Q: The target is a DUF4926 domain-containing protein from the Terrabacteria group.

Target sequence: MSDPELFDVIELLTDVPEQNLRAGTQGTIVHQYSDEIFEIEFTNTEGETLALCALPFRQFIVVWQSEYQRWVPVVEQLVQIVARLPEKAGTEVLDFARFISVRTEHRHPTRVERVAA

Starting minibinder: NLERELRRFIRRIIRIFRFEEPDEKLAERFRELMEEAEEFRKLITDPEDYERLEEYMEKARRMYRRKEEEAAQ

In silico complex, binder last:
Amino acid sequence: MSDPELFDVIELLTDVPEQNLRAGTQGTIVHQYSDEIFEIEFTNTEGETLALCALPFRQFIVVWQSEYQRWVPVVEQLVQIVARLPEKAGTEVLDFARFISVRTEHRHPTRVERVAA
Amino acid sequence: NLERELRRFIRRIIRIFRFEEPDEKLAERFRELMEEAEEFRKLITDPEDYERLEEYMEKARRMYRRKEEEAAQ
């Protein structure tokens, strides 16, 4: 997993109430203060600054990588999220993924899956 | 102010690379933006702001070079 970099687009994992920002809001890294703290700019659709915040990397994930000019795939985004969760919460995510997997199997059943695993 | 202009430069760079524009338009817009950044740099007296703009311009050039490499394949 690559470190967040200048110009990356990020997505908040937590609310930032003092700035009226909600989890899921996207912003851009405009400066790095340390290995852990990044300055994020949030703008409206016209490019006007709504908020400029210093945030720890644990409070966001990278969703667009400037170095490669690519959107981060869902699997890699999920890894970033789970990596920031306590073990119990990560287990809940895994349990939900297992539920979805079983549900998908009922729609498109695969024979003898236990033997193949 | 200077910090506001630095952030504006970043937003314009990101917009250029996230657009679904033809390579010819992208090249023209990137050149214009870098020329504007060069003119803006001449107005900066604070060494920290100067270094920040240079860092942004260097990053933008690397991003543009990568884009050119992809187009040439």

A: All structures and binding changes here are computed predictions, not experimental observations.

Q: What does E70S do to the binder?

A: It is predicted to be harmless, with no real gain. Glu70, on helix 3, only grazes the target's Tyr68, and serine makes no lasting contact, so there seems little to lose. The starting sequence remains the working design.

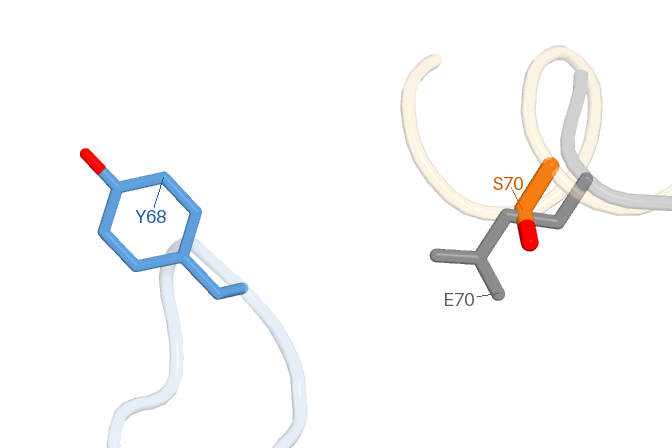
E70S beside the target's Tyr68, with the old side chain gray, the new one orange and target residues blue. Here and below, any dashes link polar atoms that lie close in one sampled model; the text goes by what most predictions agree on, which may be fewer bonds.

Q: And K59M, on the same helix?

A: That is expected to hurt binding badly. Lys59 forms a salt bridge with the target's Glu5, hydrogen-bonds to its Ser66 and lies against its Leu6 and Phe7. Methionine offers a similar greasy stem without the charged tip, which probably matters here. The mutant cannot be placed reliably on the target and is dropped.

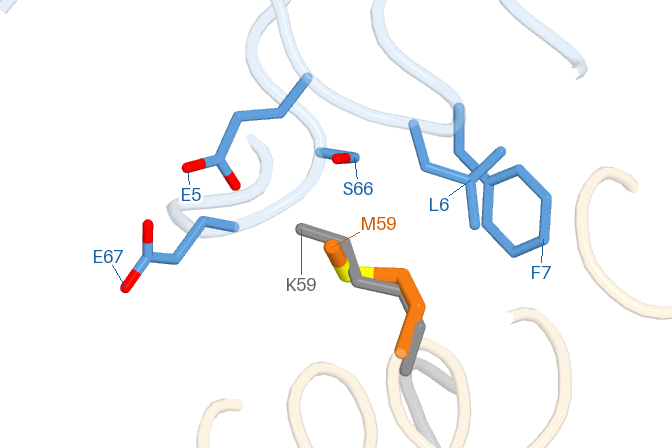
K59M with the target's Glu5, Leu6, Phe7, Ser66 and Glu67.

Q: What about I14W with A60D?

A: The pair is predicted to impair binding severely, and is discarded. Ile14, on helix 1, rests against the target's Phe7 and Trp64, while Ala60, on helix 3, just brushes that Phe7. No dependable binding arrangement emerges for the mutant. Tryptophan may be too bulky, or aspartate's charge unwelcome beside an aromatic ring.

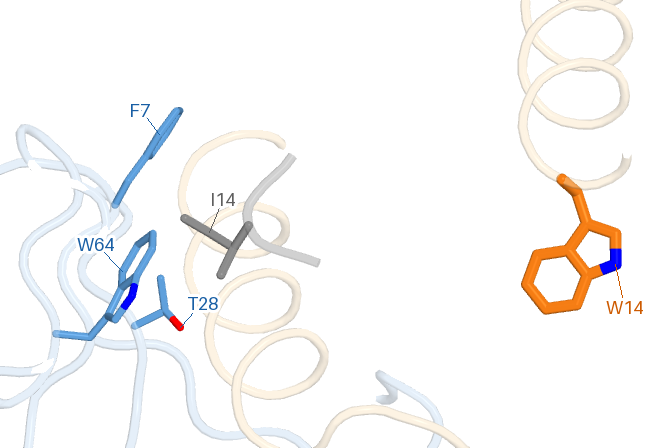
I14W laid onto the earlier design's pose, with the target's Phe7, Thr28 and Trp64.

Q: How does F17V fare?

A: It is predicted to be harmful. Phe17, on helix 1, leans on the target's Trp64 and Gln69, and with valine the binder's position becomes uncertain. A short, branched side chain probably cannot replace the ring's broad surface. Phe17 stays.

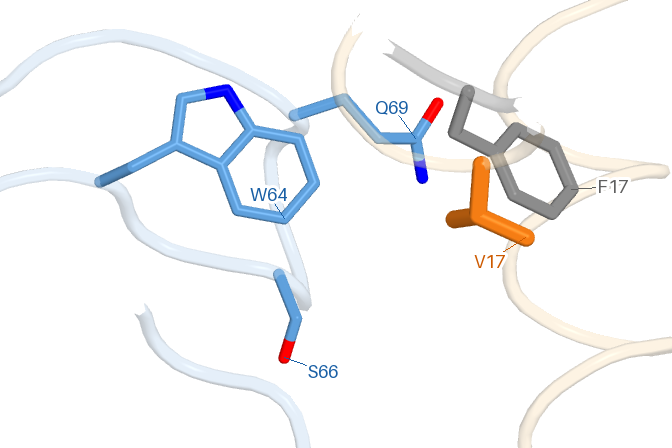
F17V laid onto the earlier design's pose, with the target's Trp64, Ser66 and Gln69.

Q: What happens with R66H?

A: This edit is predicted to improve binding, and joins the working design. Arg66, on helix 3, touches the target's Tyr68 and makes a salt bridge and backbone hydrogen bond with its Glu67. Histidine keeps only the Tyr68 contact, and the binder's Met63 loses touch with the target's Phe7. A compact ring may suit the tyrosine, though the lost contacts leave the gain largely unexplained.

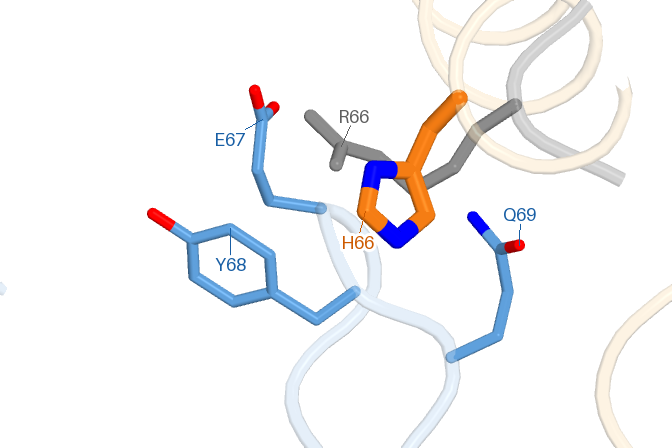
R66H with the target's Glu67, Tyr68 and Gln69.

Q: What does F17M do?

A: It is expected to hurt, so it is left out. In the working design Phe17 sits against the target's Gln69, which methionine hardly reaches. The binder's Met63 gains contact with the target's Trp64, apparently without compensating. As with valine, the flat ring seems to be missed.

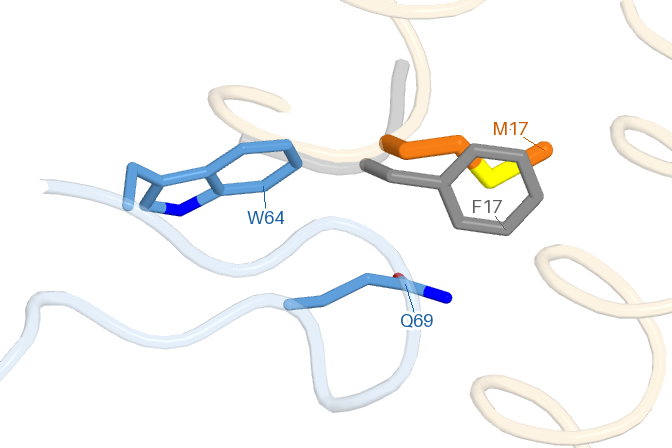
F17M with the target's Trp64 and Gln69.

Q: And Y56A?

A: The predictions have it impairing binding. Tyr56, on helix 3, covers the target's Leu6 and Phe7 and hydrogen-bonds to the backbone of its Val30. Alanine loses that bond and most of the packing, the likely cost. The binder's Arg11 and Arg18 rearrange their contacts, but the edit is not kept.

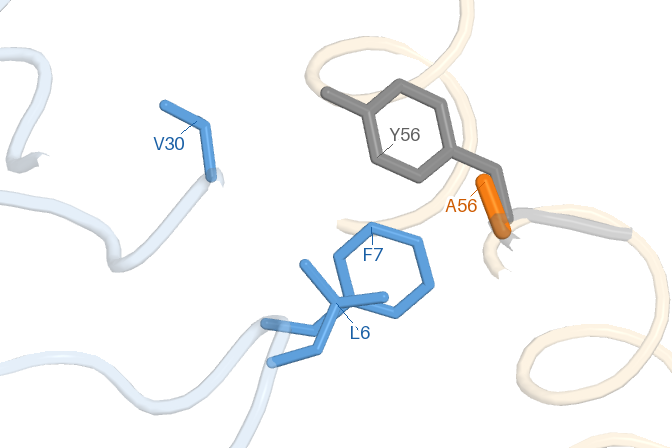
Y56A with the target's Leu6, Phe7 and Val30.

Q: What about I14A together with F19A?

A: They are predicted to be very harmful, and neither is retained. Ile14 presses on the target's Phe7, whereas Phe19, also on helix 1, has no regular target contact. The mutant finds no convincing placement. Shrinking Ile14 could leave an interface cavity, and removing Phe19 could loosen the binder's own fold; the two effects cannot be separated.

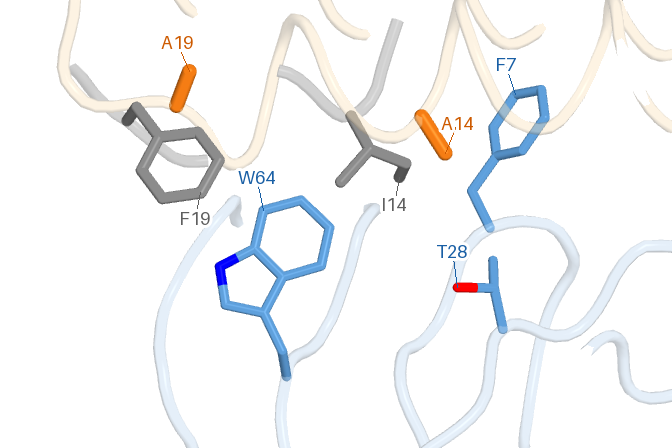
I14A and F19A, with the target's Phe7, Thr28 and Trp64.

Q: How do R18W and R52S turn out?

A: Together they are expected to hurt greatly, so both arginines stay. Arg18, on helix 1, lies along the target's Trp64 and Trp71. Arg52, on helix 3, meets the target's His31 and pairs with its Glu39. The mutant's binding geometry is unresolved. Crowding the tryptophans or removing the salt bridge could each be responsible.

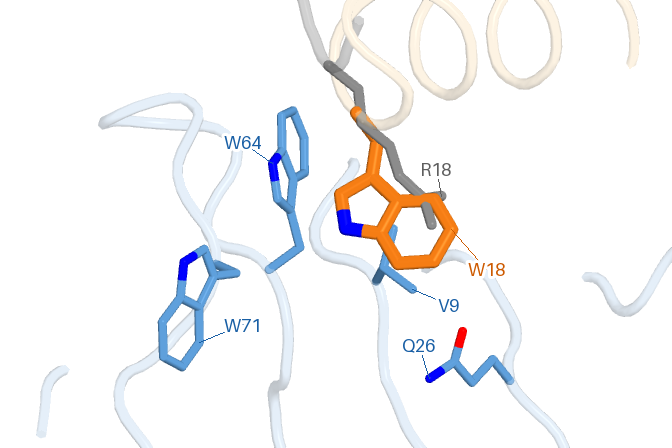
R18W with the target's Val9, Gln26, Trp64 and Trp71.

Q: And L43V with A60L?

A: This pair is predicted to help binding, and both enter the working design. Position 43, on helix 2, has no steady target contact before or after, and Leu60 gives up alanine's faint touch on the target's Phe7. Nearby, the binder's Lys59 gains packing against the target's Ser66, and Met63 regains the target's Phe7. Altered packing within the binder might position helix 3 better, but neither edit can be credited alone.

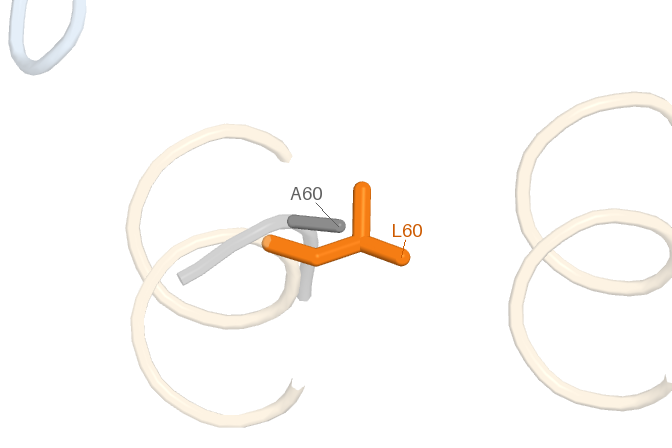
A60L, with no target residue close enough to draw.

Q: What does R7L do?

A: It is predicted to improve binding and is carried forward. Arg7, on helix 1, lies across the target's Val30, Glu41 and Leu52, with a salt bridge to Glu41. Leucine touches the same residues without the bridge. This partly hydrophobic patch plausibly prefers a nonpolar partner, and the binder's Arg11 still pairs with that glutamate.

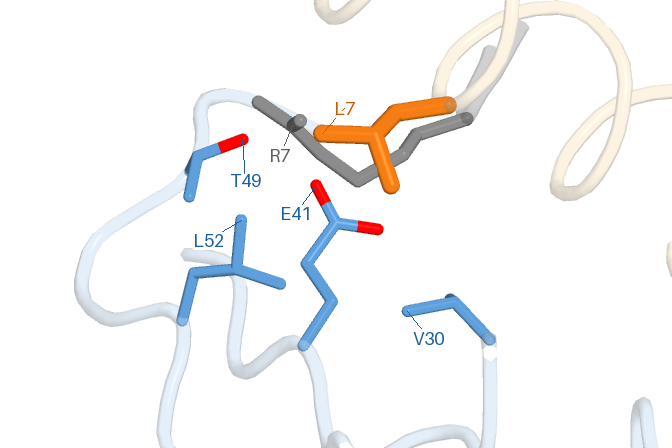
R7L with the target's Val30, Glu41, Thr49 and Leu52.

Q: And N1S?

A: It is expected to be neutral. Neither asparagine nor serine at the binder's N-terminus engages the target, and the working design keeps Asn1.

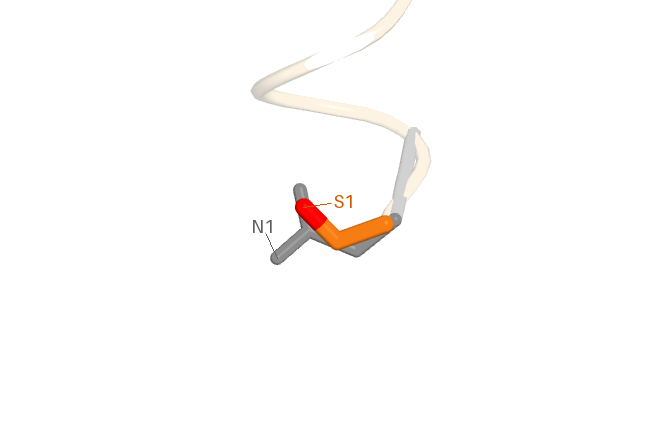
N1S, with no target residue near enough to show.

Q: What comes of R62I?

A: It is predicted to impair binding sharply. Arg62, on helix 3, forms a salt bridge with the target's Glu67, which isoleucine can only lean against. The binder's Lys59 also loses its bridge to that glutamate and its packing on the target's Ser66. Leaving the acid without these positive partners is the likely problem, so Arg62 stays.

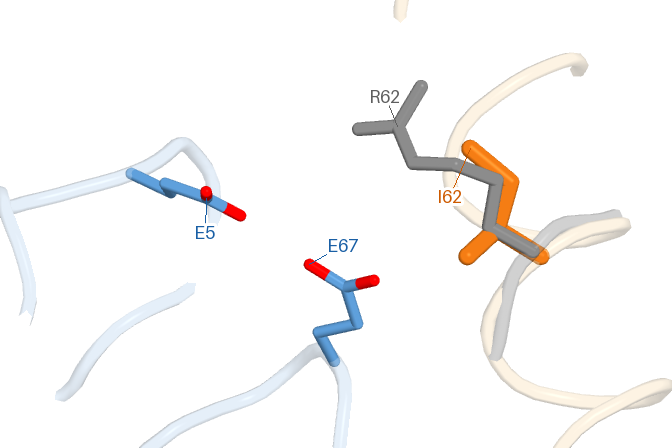
R62I with the target's Glu5 and Glu67.

Q: What does F17M do in the current working design?

A: Here it is expected to hurt a great deal, and is again rejected. Methionine loses the ring's contact with the target's Gln69, and the binder shifts. Its Leu7 comes off the target's Val30 and Glu41, and its Ile10 off the target's Phe7, while Arg11 and Arg18 find new contacts. Phe17 may help seat the whole of helix 1.

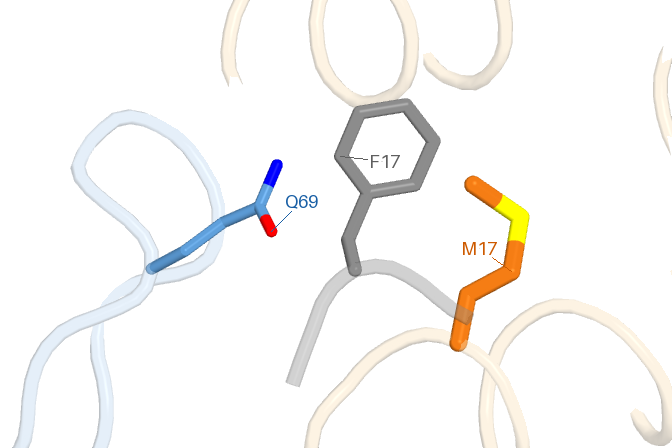
F17M with the target's Gln69.

Q: And E21R?

A: This mutant is predicted to impair binding and is set aside. Position 21 lies in a binder loop and holds no target contact with either side chain. Elsewhere, the binder's Ile14 loses the target's Thr28, while Met63 and His66 gain hydrogen bonds. These mixed changes offer no clear explanation.

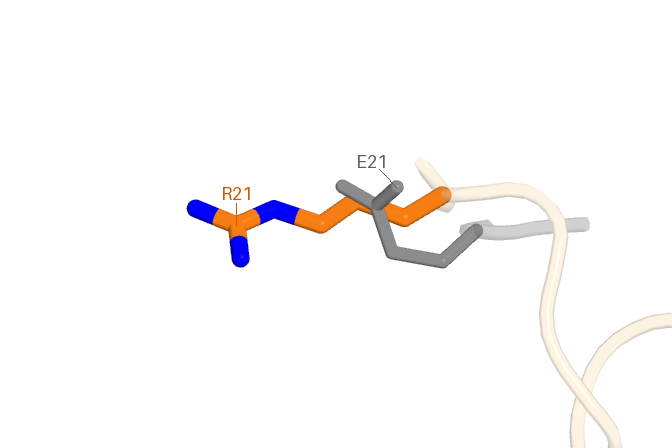
E21R, with no target residue within drawing range.

Q: What about I14Q with Y56M?

A: The combination is predicted to be highly harmful, and is not adopted. Ile14 contacts the target's Phe7, Thr28 and Trp64. Glutamine keeps Thr28 and hydrogen-bonds to the Phe7 backbone, but gives up packing against both aromatic rings. Met56 still covers the target's Leu6 and Phe7, yet lacks tyrosine's bond to the Val30 backbone. Either loss could contribute.

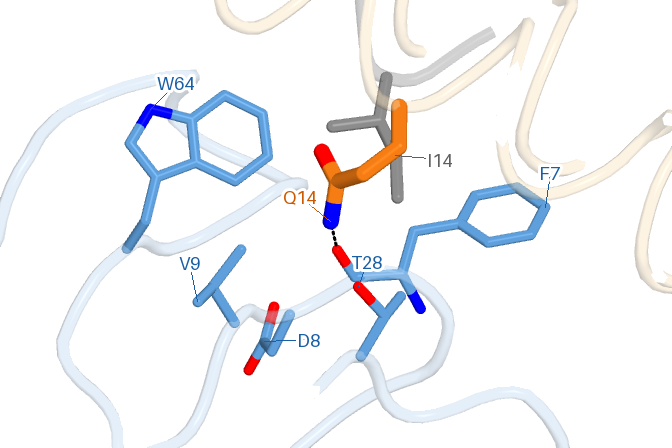
I14Q with the target's Phe7, Asp8, Val9, Thr28 and Trp64.

Q: How does Y56L fare?

A: Leucine is expected to hurt binding substantially. It retains the target's Phe7 but loses Leu6 and the hydrogen bond to Val30. The binder's Arg52 picks up that backbone, while its Ile14 slips off the target's Trp64. Alongside the alanine mutant, this suggests the site needs tyrosine's reach and hydroxyl. Tyr56 stays.

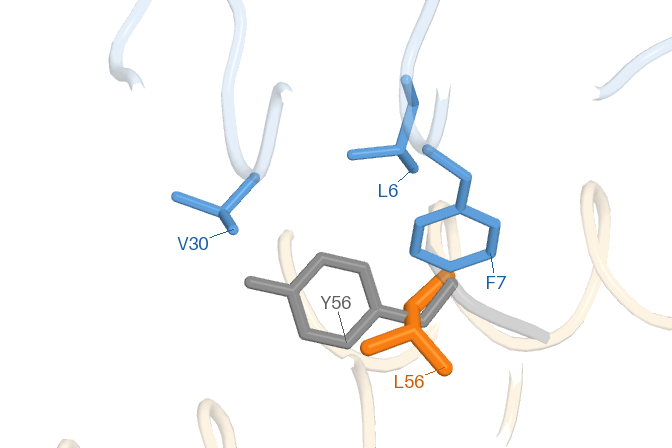
Y56L with the target's Leu6, Phe7 and Val30.

Q: And K59R?

A: It is predicted to be very harmful, and is dropped. Lys59 now bridges the target's Glu5 and Glu67, hydrogen-bonds to its Ser66 and rests on its Leu6 and Phe7. With arginine, no trustworthy complex emerges. Since methionine also fares badly, the site probably needs both a positive charge and lysine's slim tip.

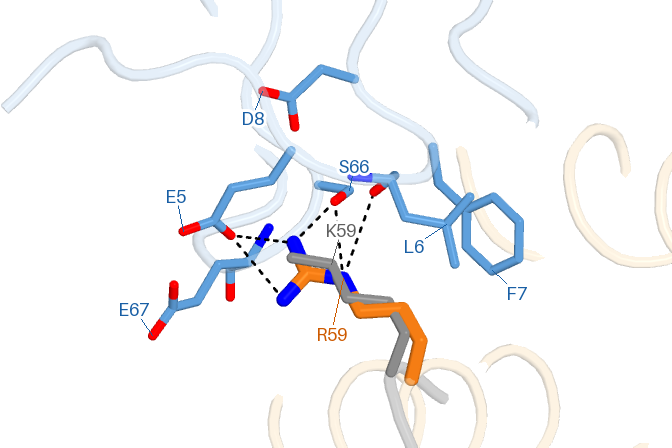
K59R with the target's Glu5, Leu6, Phe7, Asp8, Ser66 and Glu67.

Q: Which design is best overall?

A: The one carrying R7L, L43V, A60L and R66H. It is predicted to improve binding greatly over the start, with a confidently modelled interface.

Final design: NLERELLRFIRRIIRIFRFEEPDEKLAERFRELMEEAEEFRKVITDPEDYERLEEYMEKLRRMYRHKEEEAAQ

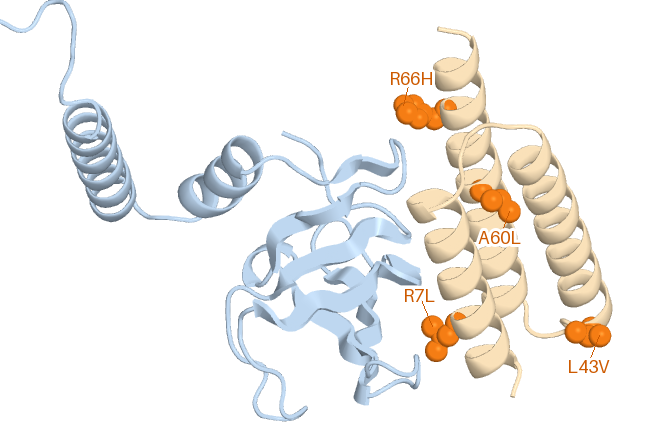
The final complex, with the target pale blue, the binder pale orange and side chains that differ from the start as orange spheres.

Q: What does this target want from a binder?

A: The predictions favor hydrophobic coverage of the target's Phe7 and Val30, supplied by the binder's helices 1 and 3. Leu7 is preferred to arginine, with Ile10, Ile13, Ile14 and Met63 gathered around the target's Phe7, although Ile14 is only ever changed alongside another edit. Position 56 favors tyrosine, which combines packing with a backbone hydrogen bond. Position 17 favors phenylalanine against the target's Gln69, and position 66 histidine over arginine beside its Tyr68.

Around that patch, the predictions favor positive partners for the target's acids, especially Lys59 for Glu5 and Glu67, and Arg62 for Glu67. The binder's Arg11 and Arg52 meet the target's Glu41 and Glu39, and Arg18 lies on its tryptophans, though none is tested alone. They argue against losing the rings at 17 and 56, removing the charge at 59 or 62, swapping Lys59 for arginine, or assuming that a residue away from the target is free to change.